Designing a nanobody against an ArsR family regulator

The surface this nanobody covers, on an ArsR family transcriptional regulator from Bacillota, comprises the end of a helix, the short loop after it, neighboring strands and part of another helix.

The target sequence is: MKMTKEYQEAMRKKAELLKAIAHPVRLCLTRKLYENGKCNVTYFTDCLETSQSNISQHLAKMRDLGVVDCEKEGQTVYYFIKDDSIKHIMSVLFDEKKER

The starting nanobody is: QVQLVESGGGSVQAGGSLRLSCAASGQTSRIVVRGWFRQAPGKEREGVAALNTNTGRTYYADSVKGRFTVSLDNAKNTVYLQMNSLKPEDTALYYCAATEFGGKDGLDPSGYSYWGQGTQVTVSA

Computed backbone of the complex, before any changes:
């Protein structure tokens, strides 16, 4: 059975989304954005006790892979979750109201 | 742009109940907290109840705990405030509000970007 190019591409895109959050720091960043809405880099350095440079690199990777996006308000850049599937994954992994 | 429209206000005797509704429209996908505030004449606007629409976490002012319940209907994009055991001191203009910022106290009005026009609640002794 041959896989179509469309099917192969769909699997690749979904695998890339999963890889984008398959890292302890990036999963924490994603969870924080899910729980708190849009956040700037300074917010993350206060919460995660790691450098802005490290957080910025992870956020850039997540943005390139379509998990998050950003917008500028004044001089501040805010990040937020872009992909709805990622929001649902956060709900499954972290929400207290999870169903059986 | 997000638009918020309150409804369900009115007059009721002490001990009664009312249910307020707040329908949201526009670009609501990034809203993470929706709150209810109230302002009586001559007083400052105060937080009443709030709901984190992603996590389901709720916040209540001490003066309303056990009497008011906030809830969400995702299909209608509508937040409700069920107000039971109403007292004359609950008389106020009630506003709903929404924000993309969930990192602040959900009952702090300064954290909210979008506001409704308000619906009056009057509780008679």
């Amino acid at each position: 059975m041959k896989m179509t190019k469309e099917y192969q591409e769909a699997m690749r895109k979904k695998a890339e989304l999963l890889k984008a959050i398959a890292h302890p720091v990036r999963l924490c960043l994603t969870r924080k954005l899910y729980e708190n809405g849009k956040c700037n880099v300074t917010y993350f350095t206060d919460c995660l006790e790691t450098s802005q440079s490290n957080i910025s690199q992870h956020l850039a990777k997540m943005r390139d892979l379509g998990v998050v996006d950003c917008e500028k308000e004044g001089q501040t850049v805010y990040y937020f979750i872009k992909d709805d599937s990622i929001k649902h994954i956060m709900s499954v992994l972290f929400d207290e109201k999870k169903e059986r | 742009q997000v638009q918020l429209v309150e409804s369900g206000g009115g007059s009721v005797q002490a001990g009664g109940s009312l249910r307020l509704s707040c329908a949201a429209s526009g670009q609501t996908s990034r809203i993470v907290v929706r709150g209810w505030f109230r302002q009586a004449p001559g007083k400052e606007r105060e937080g009443v109840a709030a709901l984190n629409t992603n996590t389901g976490r709720t916040y209540y002012a001490d003066s309303v705990k056990g009497r008011f319940t906030v809830s969400l209907d995702n299909a209608k994009n509508t937040v409700y405030l069920q107000m039971n055991s109403l007292k004359p001191e609950d008389t106020a203009l009630y506003y709903c509000a929404a924000t993309e910022f969930g990192g602040k106290d959900g009952l702090d009005p300064s954290g909210y970007s979008y506001w409704g026009q308000g619906t009056q609640v009057t509780v008679s002794a």

Numbering runs sequentially along each chain, with no antibody scheme. Every structure here is computed, and every verdict on binding is a prediction drawn from a modeled interface, not a measurement.

At the start, the binder's CDR2 loop lies against target Tyr34 and Glu35, CDR3 runs along Asn36 and Lys38, and CDR1 reaches Asn36, Gly37, Glu71, Phe80 and Lys87. All replacements are in the binder. Each variant is compared with the working design, the best one so far.

What happens with G103P in CDR3? Predicted affinity decreases sharply. Binder Gly103 only grazes target Asn36, yet with proline the model cannot place the nanobody reliably. Proline may restrict the loop in this sequence context, but so light a contact explains little.

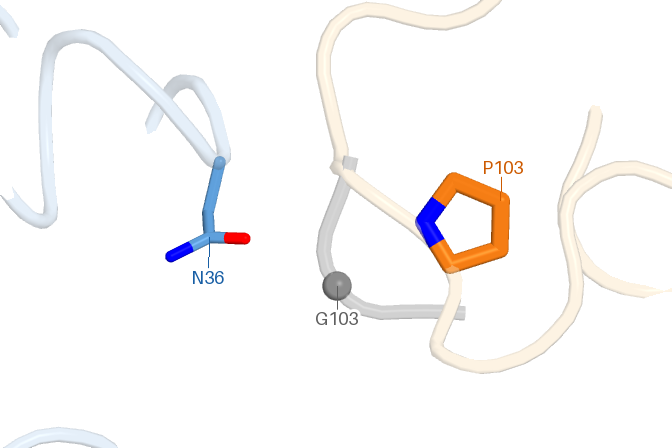
G103P beside target Asn36, with the old side chain gray, the new one orange and target residues blue. Only one of the repeated predictions is pictured each time, with dashes for its possible hydrogen bonds; only those that persist from model to model count as bonds in the text.

How does N52R in CDR2 fare? It is computed to be strongly unfavorable. Binder Asn52 hydrogen bonds to the backbone of target Glu35, and the arginine variant has no dependable binding geometry. Arginine is probably too long for this close-range bond.

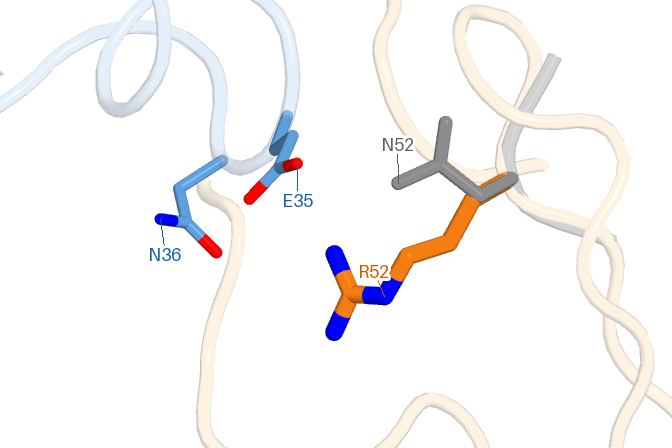
N52R laid onto the earlier design's pose, near target Glu35 and Asn36.

What about F101L+G102S+G103Y, all in CDR3? This variant is far less likely to bind, by the model, and its placement is uncertain. Binder Phe101 originally rests against target Lys38 and Tyr78, while Gly102 forms a backbone hydrogen bond with target Asn36. No single replacement can be blamed.

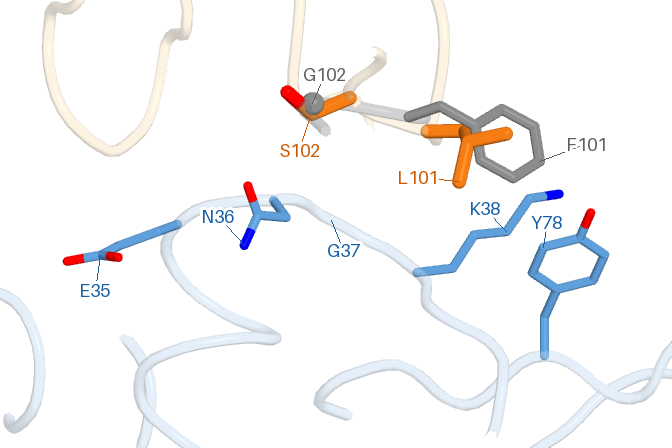
F101L and G102S near target Asn36, Lys38 and Tyr78.

Where does E100T+G102E, in the same loop, lead? Predicted affinity decreases steeply, and no trustworthy complex emerges. Binder Glu100 holds target Lys38 through a backbone hydrogen bond, packing and a salt bridge. Threonine cannot form that salt bridge, and an acid at 102 may not compensate.

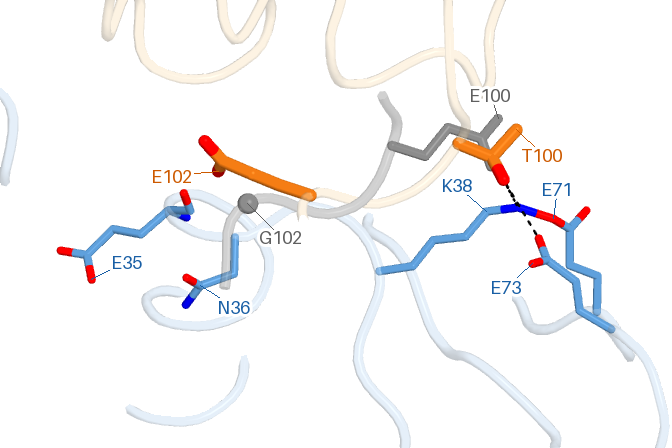
E100T and G102E near target Asn36, Lys38, Glu71 and Glu73.

How does V32L+F101W+G103E, spanning CDR1 and CDR3, turn out? It is computed to be highly unfavorable, with the docking left unresolved. Binder Val32 sits against target Asn36 and Gly37. Larger side chains could crowd that loop, though their separate effects are unknown.

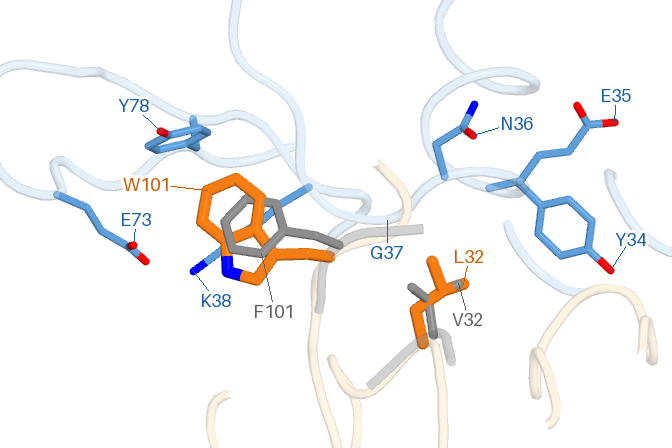
V32L and F101W near target Asn36, Gly37, Lys38 and Tyr78.

What does F101Q do alone? Predicted affinity increases, and this becomes the working design. Binder Gln101 still leans on target Lys38 but gives up the contact with Tyr78, so an aromatic ring appears unnecessary. Binder Glu100 also moves clear of the like charge of target Glu73. Polar glutamine may suit these charged surroundings better.

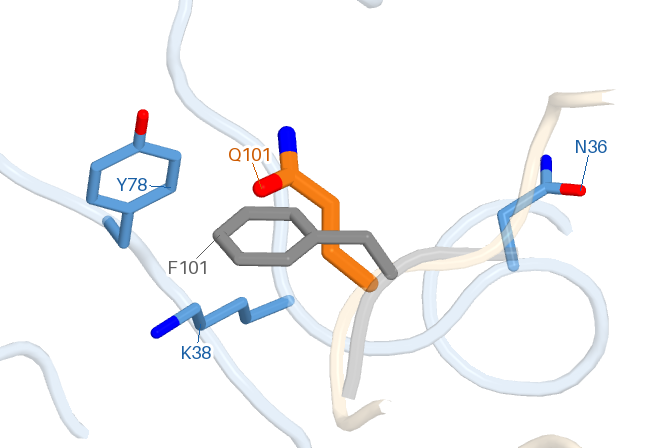
F101Q with target Asn36, Lys38 and Tyr78.

What follows from S29E+T55N, in CDR1 and CDR2? By the model, the variant is much less likely to bind, and its position is unreliable. Binder Ser29 uses its backbone to hydrogen bond with target Lys87, while Thr55 nestles against target Tyr34 and Glu35. Asparagine might fit there less snugly, but either replacement could be responsible.

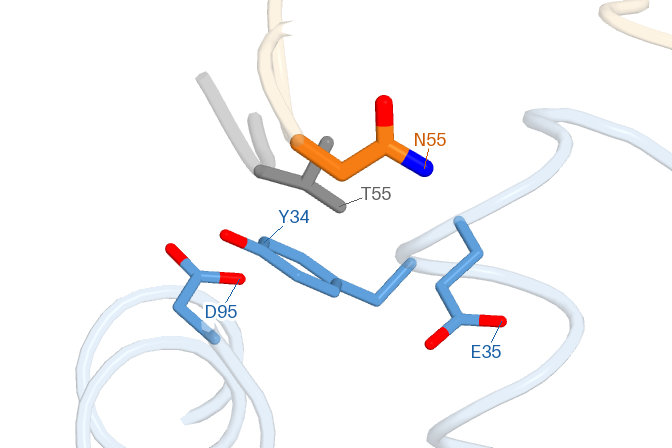
T55N near target Tyr34, Glu35 and Asp95.

What is the effect of N54M in CDR2? Predicted affinity decreases greatly, and the model settles on no convincing arrangement. Binder Asn54 touches target Tyr34 and makes two hydrogen bonds with it, one from its own backbone and one to the tyrosine's backbone. Methionine lacks the amide that probably supplies the second.

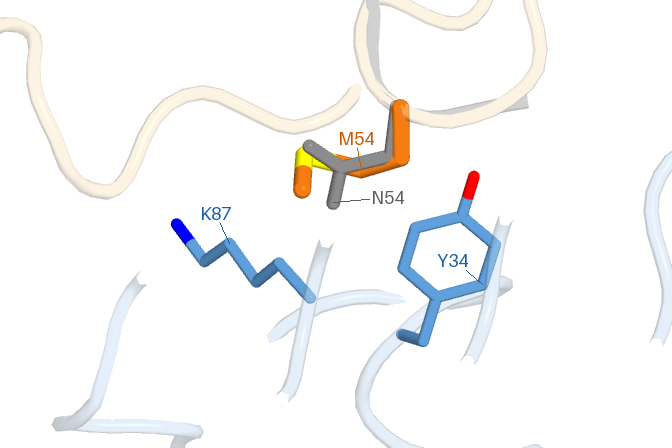
N54M laid onto the earlier design's pose, near target Tyr34 and Lys87.

How does R30Y+T55V+G102D, touching all three loops, perform? It is computed to be very unfavorable, leaving the binding mode in doubt. Binder Arg30 forms a salt bridge with target Glu71 and lies against Phe80, despite the nearby positive Lys38. Tyrosine cannot keep that charge pair, one possible cause among three.

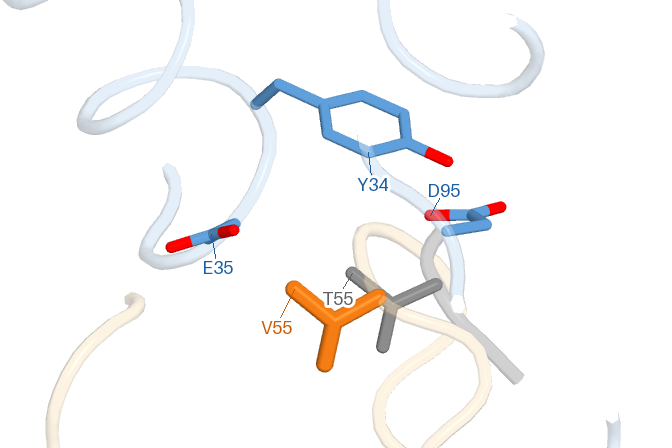
T55V laid onto the earlier design's pose, near target Tyr34, Glu35 and Asp95.

And T53V+G102K, in CDR2 and CDR3? The pair is computed to be favorable, and both replacements join the working design. Binder Lys102 keeps the backbone hydrogen bond with target Asn36 and adds packing that glycine lacked. Position 53 makes no lasting contact before or after. The added packing is a plausible explanation, although valine could contribute indirectly.

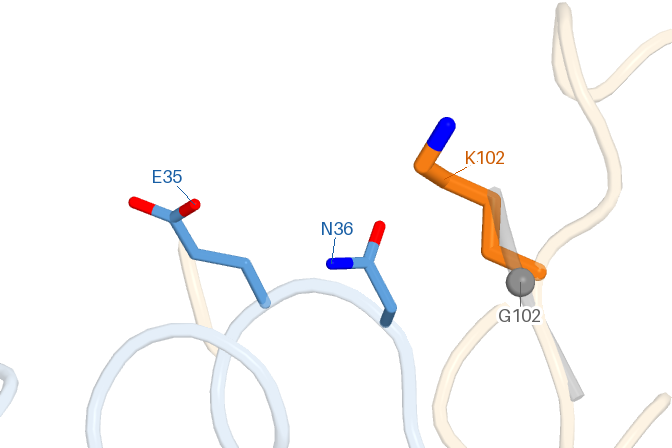
G102K beside target Glu35 and Asn36.

What does N54W bring? Predicted affinity decreases substantially. Binder Trp54 keeps its own backbone bond to target Tyr34 and spreads onto Gly37 and Lys87, but the bond to the tyrosine's backbone disappears. Extra surface apparently cannot replace that interaction.

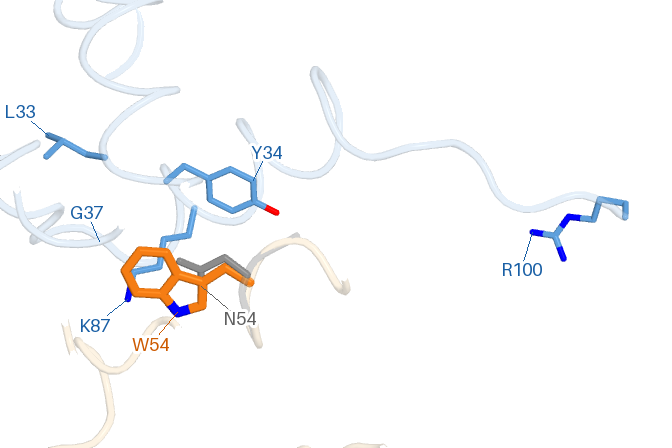
N54W among target Leu33, Tyr34, Gly37 and Lys87.

How does N54D compare with the working design? It is far less likely to bind, by the model, and cannot be positioned with confidence. Aspartate has nearly asparagine's shape, but is charged and cannot donate a side-chain hydrogen bond. Together with methionine and tryptophan, this suggests that target Tyr34's backbone needs a precisely placed donor.

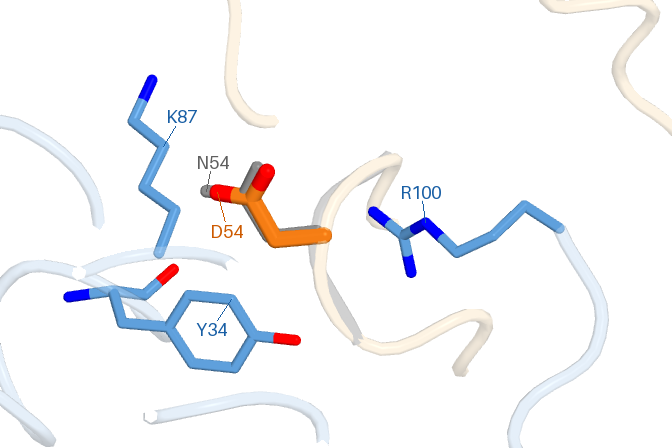
N54D laid onto the earlier design's pose, near target Tyr34 and Lys87.

What comes of S29Y+R30H+V53I, in CDR1 and CDR2? The combination is computed to be strongly unfavorable. Binder Tyr29 trades the bond with target Lys87 for one to the backbone of Ile81. Binder His30 still meets target Phe80 and avoids the repulsion from Lys38, but loses the Glu71 salt bridge. Binder Ile53 stays off the interface. The two lost bonds may outweigh the gains.

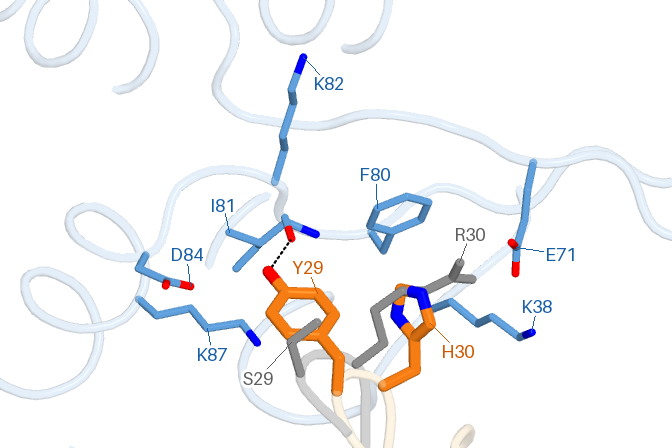
S29Y and R30H near target Lys38, Glu71, Phe80, Ile81 and Lys87.

What about S29K by itself? Predicted affinity is essentially unchanged, so the working design keeps serine. Binder Lys29 preserves the backbone bond to target Lys87 and adds a salt bridge with Asp84. Exposed charge pairs often yield little because water competes for both partners, which may apply here.

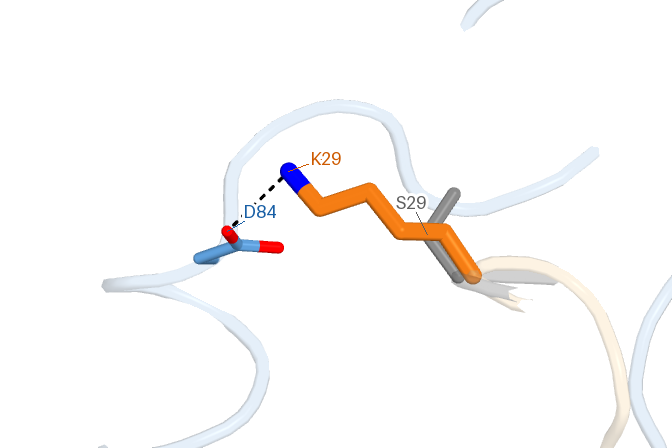
S29K beside target Asp84.

What happens with E100D+G103P+G106P in CDR3? The variant is more likely to bind, by the model, and all three replacements are carried forward. Binder Asp100 retains every interaction with target Lys38. Glu100 lies near both target Glu71 and Glu73 in the preceding design's model, whereas the shorter aspartate is near only Glu73. Positions 103 and 106 have no persistent contacts before or after, though prolines may stiffen the loop. The credit cannot be divided, but G103P, damaging earlier, is tolerated in this context.

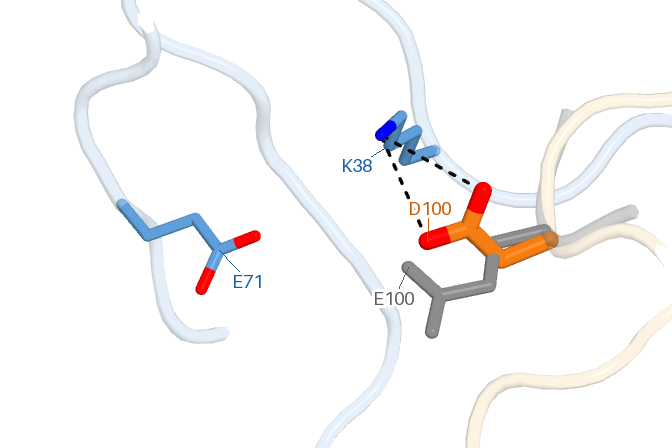
E100D with target Lys38 and Glu71.

Where does R30P+T55D+K102G, across the three loops, leave the design? Predicted affinity decreases sharply, with no reliable complex to inspect. Proline removes the binder's charge partner for target Glu71, aspartate puts an acid beside Glu35, and glycine removes the side chain that touches Asn36. Any of these could contribute.

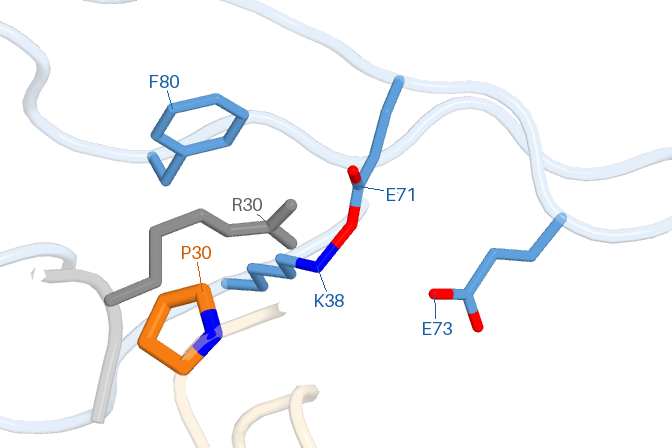
R30P near target Lys38, Glu71, Glu73 and Phe80.

How does N54L+T55W in CDR2 do? By the model, it is much less likely to bind, and its orientation is uncertain. Leucine lacks the amide of binder Asn54, consistent with the other results there, while tryptophan may crowd target Tyr34 and Glu35.

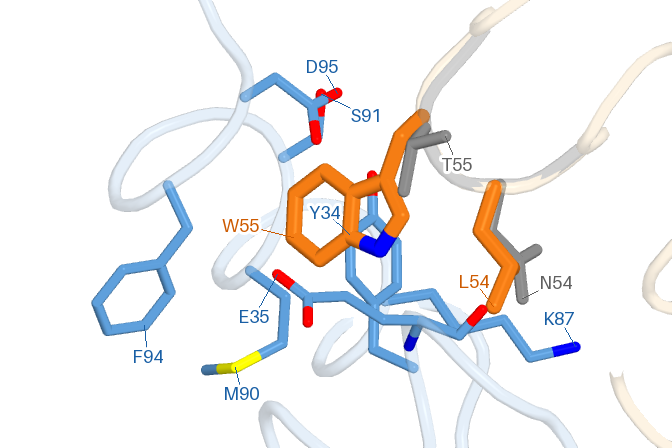
N54L and T55W laid onto the earlier design's pose, near target Tyr34, Glu35 and Lys87.

What does T55I do alone? It is computed to be unfavorable. Binder Ile55 keeps its contacts with target Tyr34 and Glu35 and adds packing and a backbone hydrogen bond with Glu96, which also gains a salt bridge from binder Arg57. These added contacts do not explain the decline.

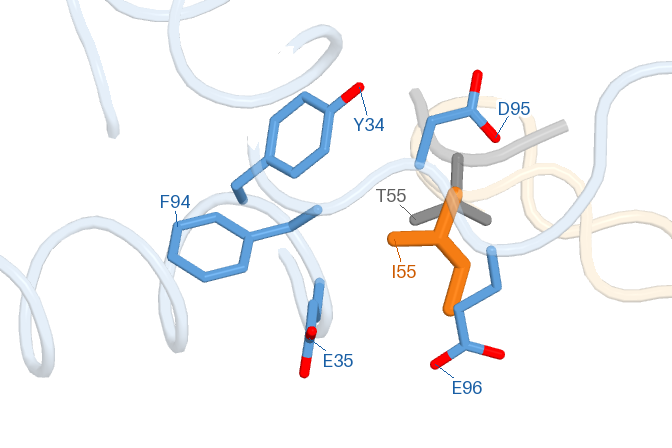
T55I among target Tyr34, Glu35, Phe94, Asp95 and Glu96.

What results from N52G+K102S, in CDR2 and CDR3? Predicted affinity decreases greatly. Binder Ser102 preserves both bonding and packing with target Asn36, and Asp100 moves away from target Glu73. However, binder Gly52 loses the bond to target Glu35, and Thr55 loses touch with Tyr34. That points toward position 52, without isolating it.

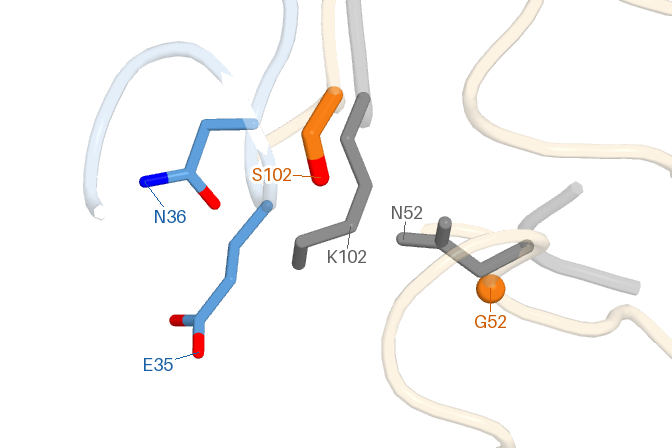
K102S and N52G beside target Glu35 and Asn36.

The best design overall carries T53V+E100D+F101Q+G102K+G103P+G106P. Its predicted affinity is far higher than the starting nanobody's, and its interface is modeled with confidence.

Its sequence is: QVQLVESGGGSVQAGGSLRLSCAASGQTSRIVVRGWFRQAPGKEREGVAALNVNTGRTYYADSVKGRFTVSLDNAKNTVYLQMNSLKPEDTALYYCAATDQKPKDPLDPSGYSYWGQGTQVTVSA

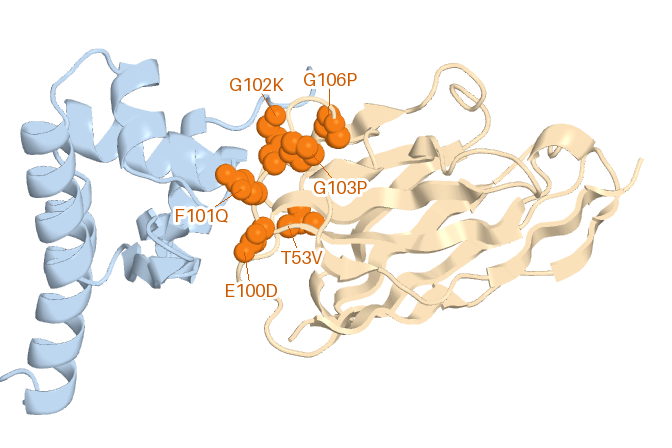
The final complex, with the target pale blue, the binder pale orange and side chains that differ from the start as orange spheres.

The predictions favor a binder that follows the target from Tyr34 to Lys38 with well-placed hydrogen bonds. Binder Asn52 and Asn54 supply compact amides for the backbones of target Glu35 and Tyr34, with small Thr55 and Val32 fitting alongside. In CDR3, the favored arrangement is a short acid at 100 and glutamine at 101, both against target Lys38, then lysine at 102, whose backbone and side chain meet target Asn36. In CDR1, it is Arg30 engaging target Glu71 and Phe80, with serine or lysine at 29 preserving the backbone bond to target Lys87.

The predictions argue against replacing either asparagine, putting isoleucine at 55, or adopting combinations that sacrifice the salt bridges at 30 and 100. Proline at 103 is favored only in the company of other replacements, and extra contacts at the edge of this site do not by themselves raise predicted affinity.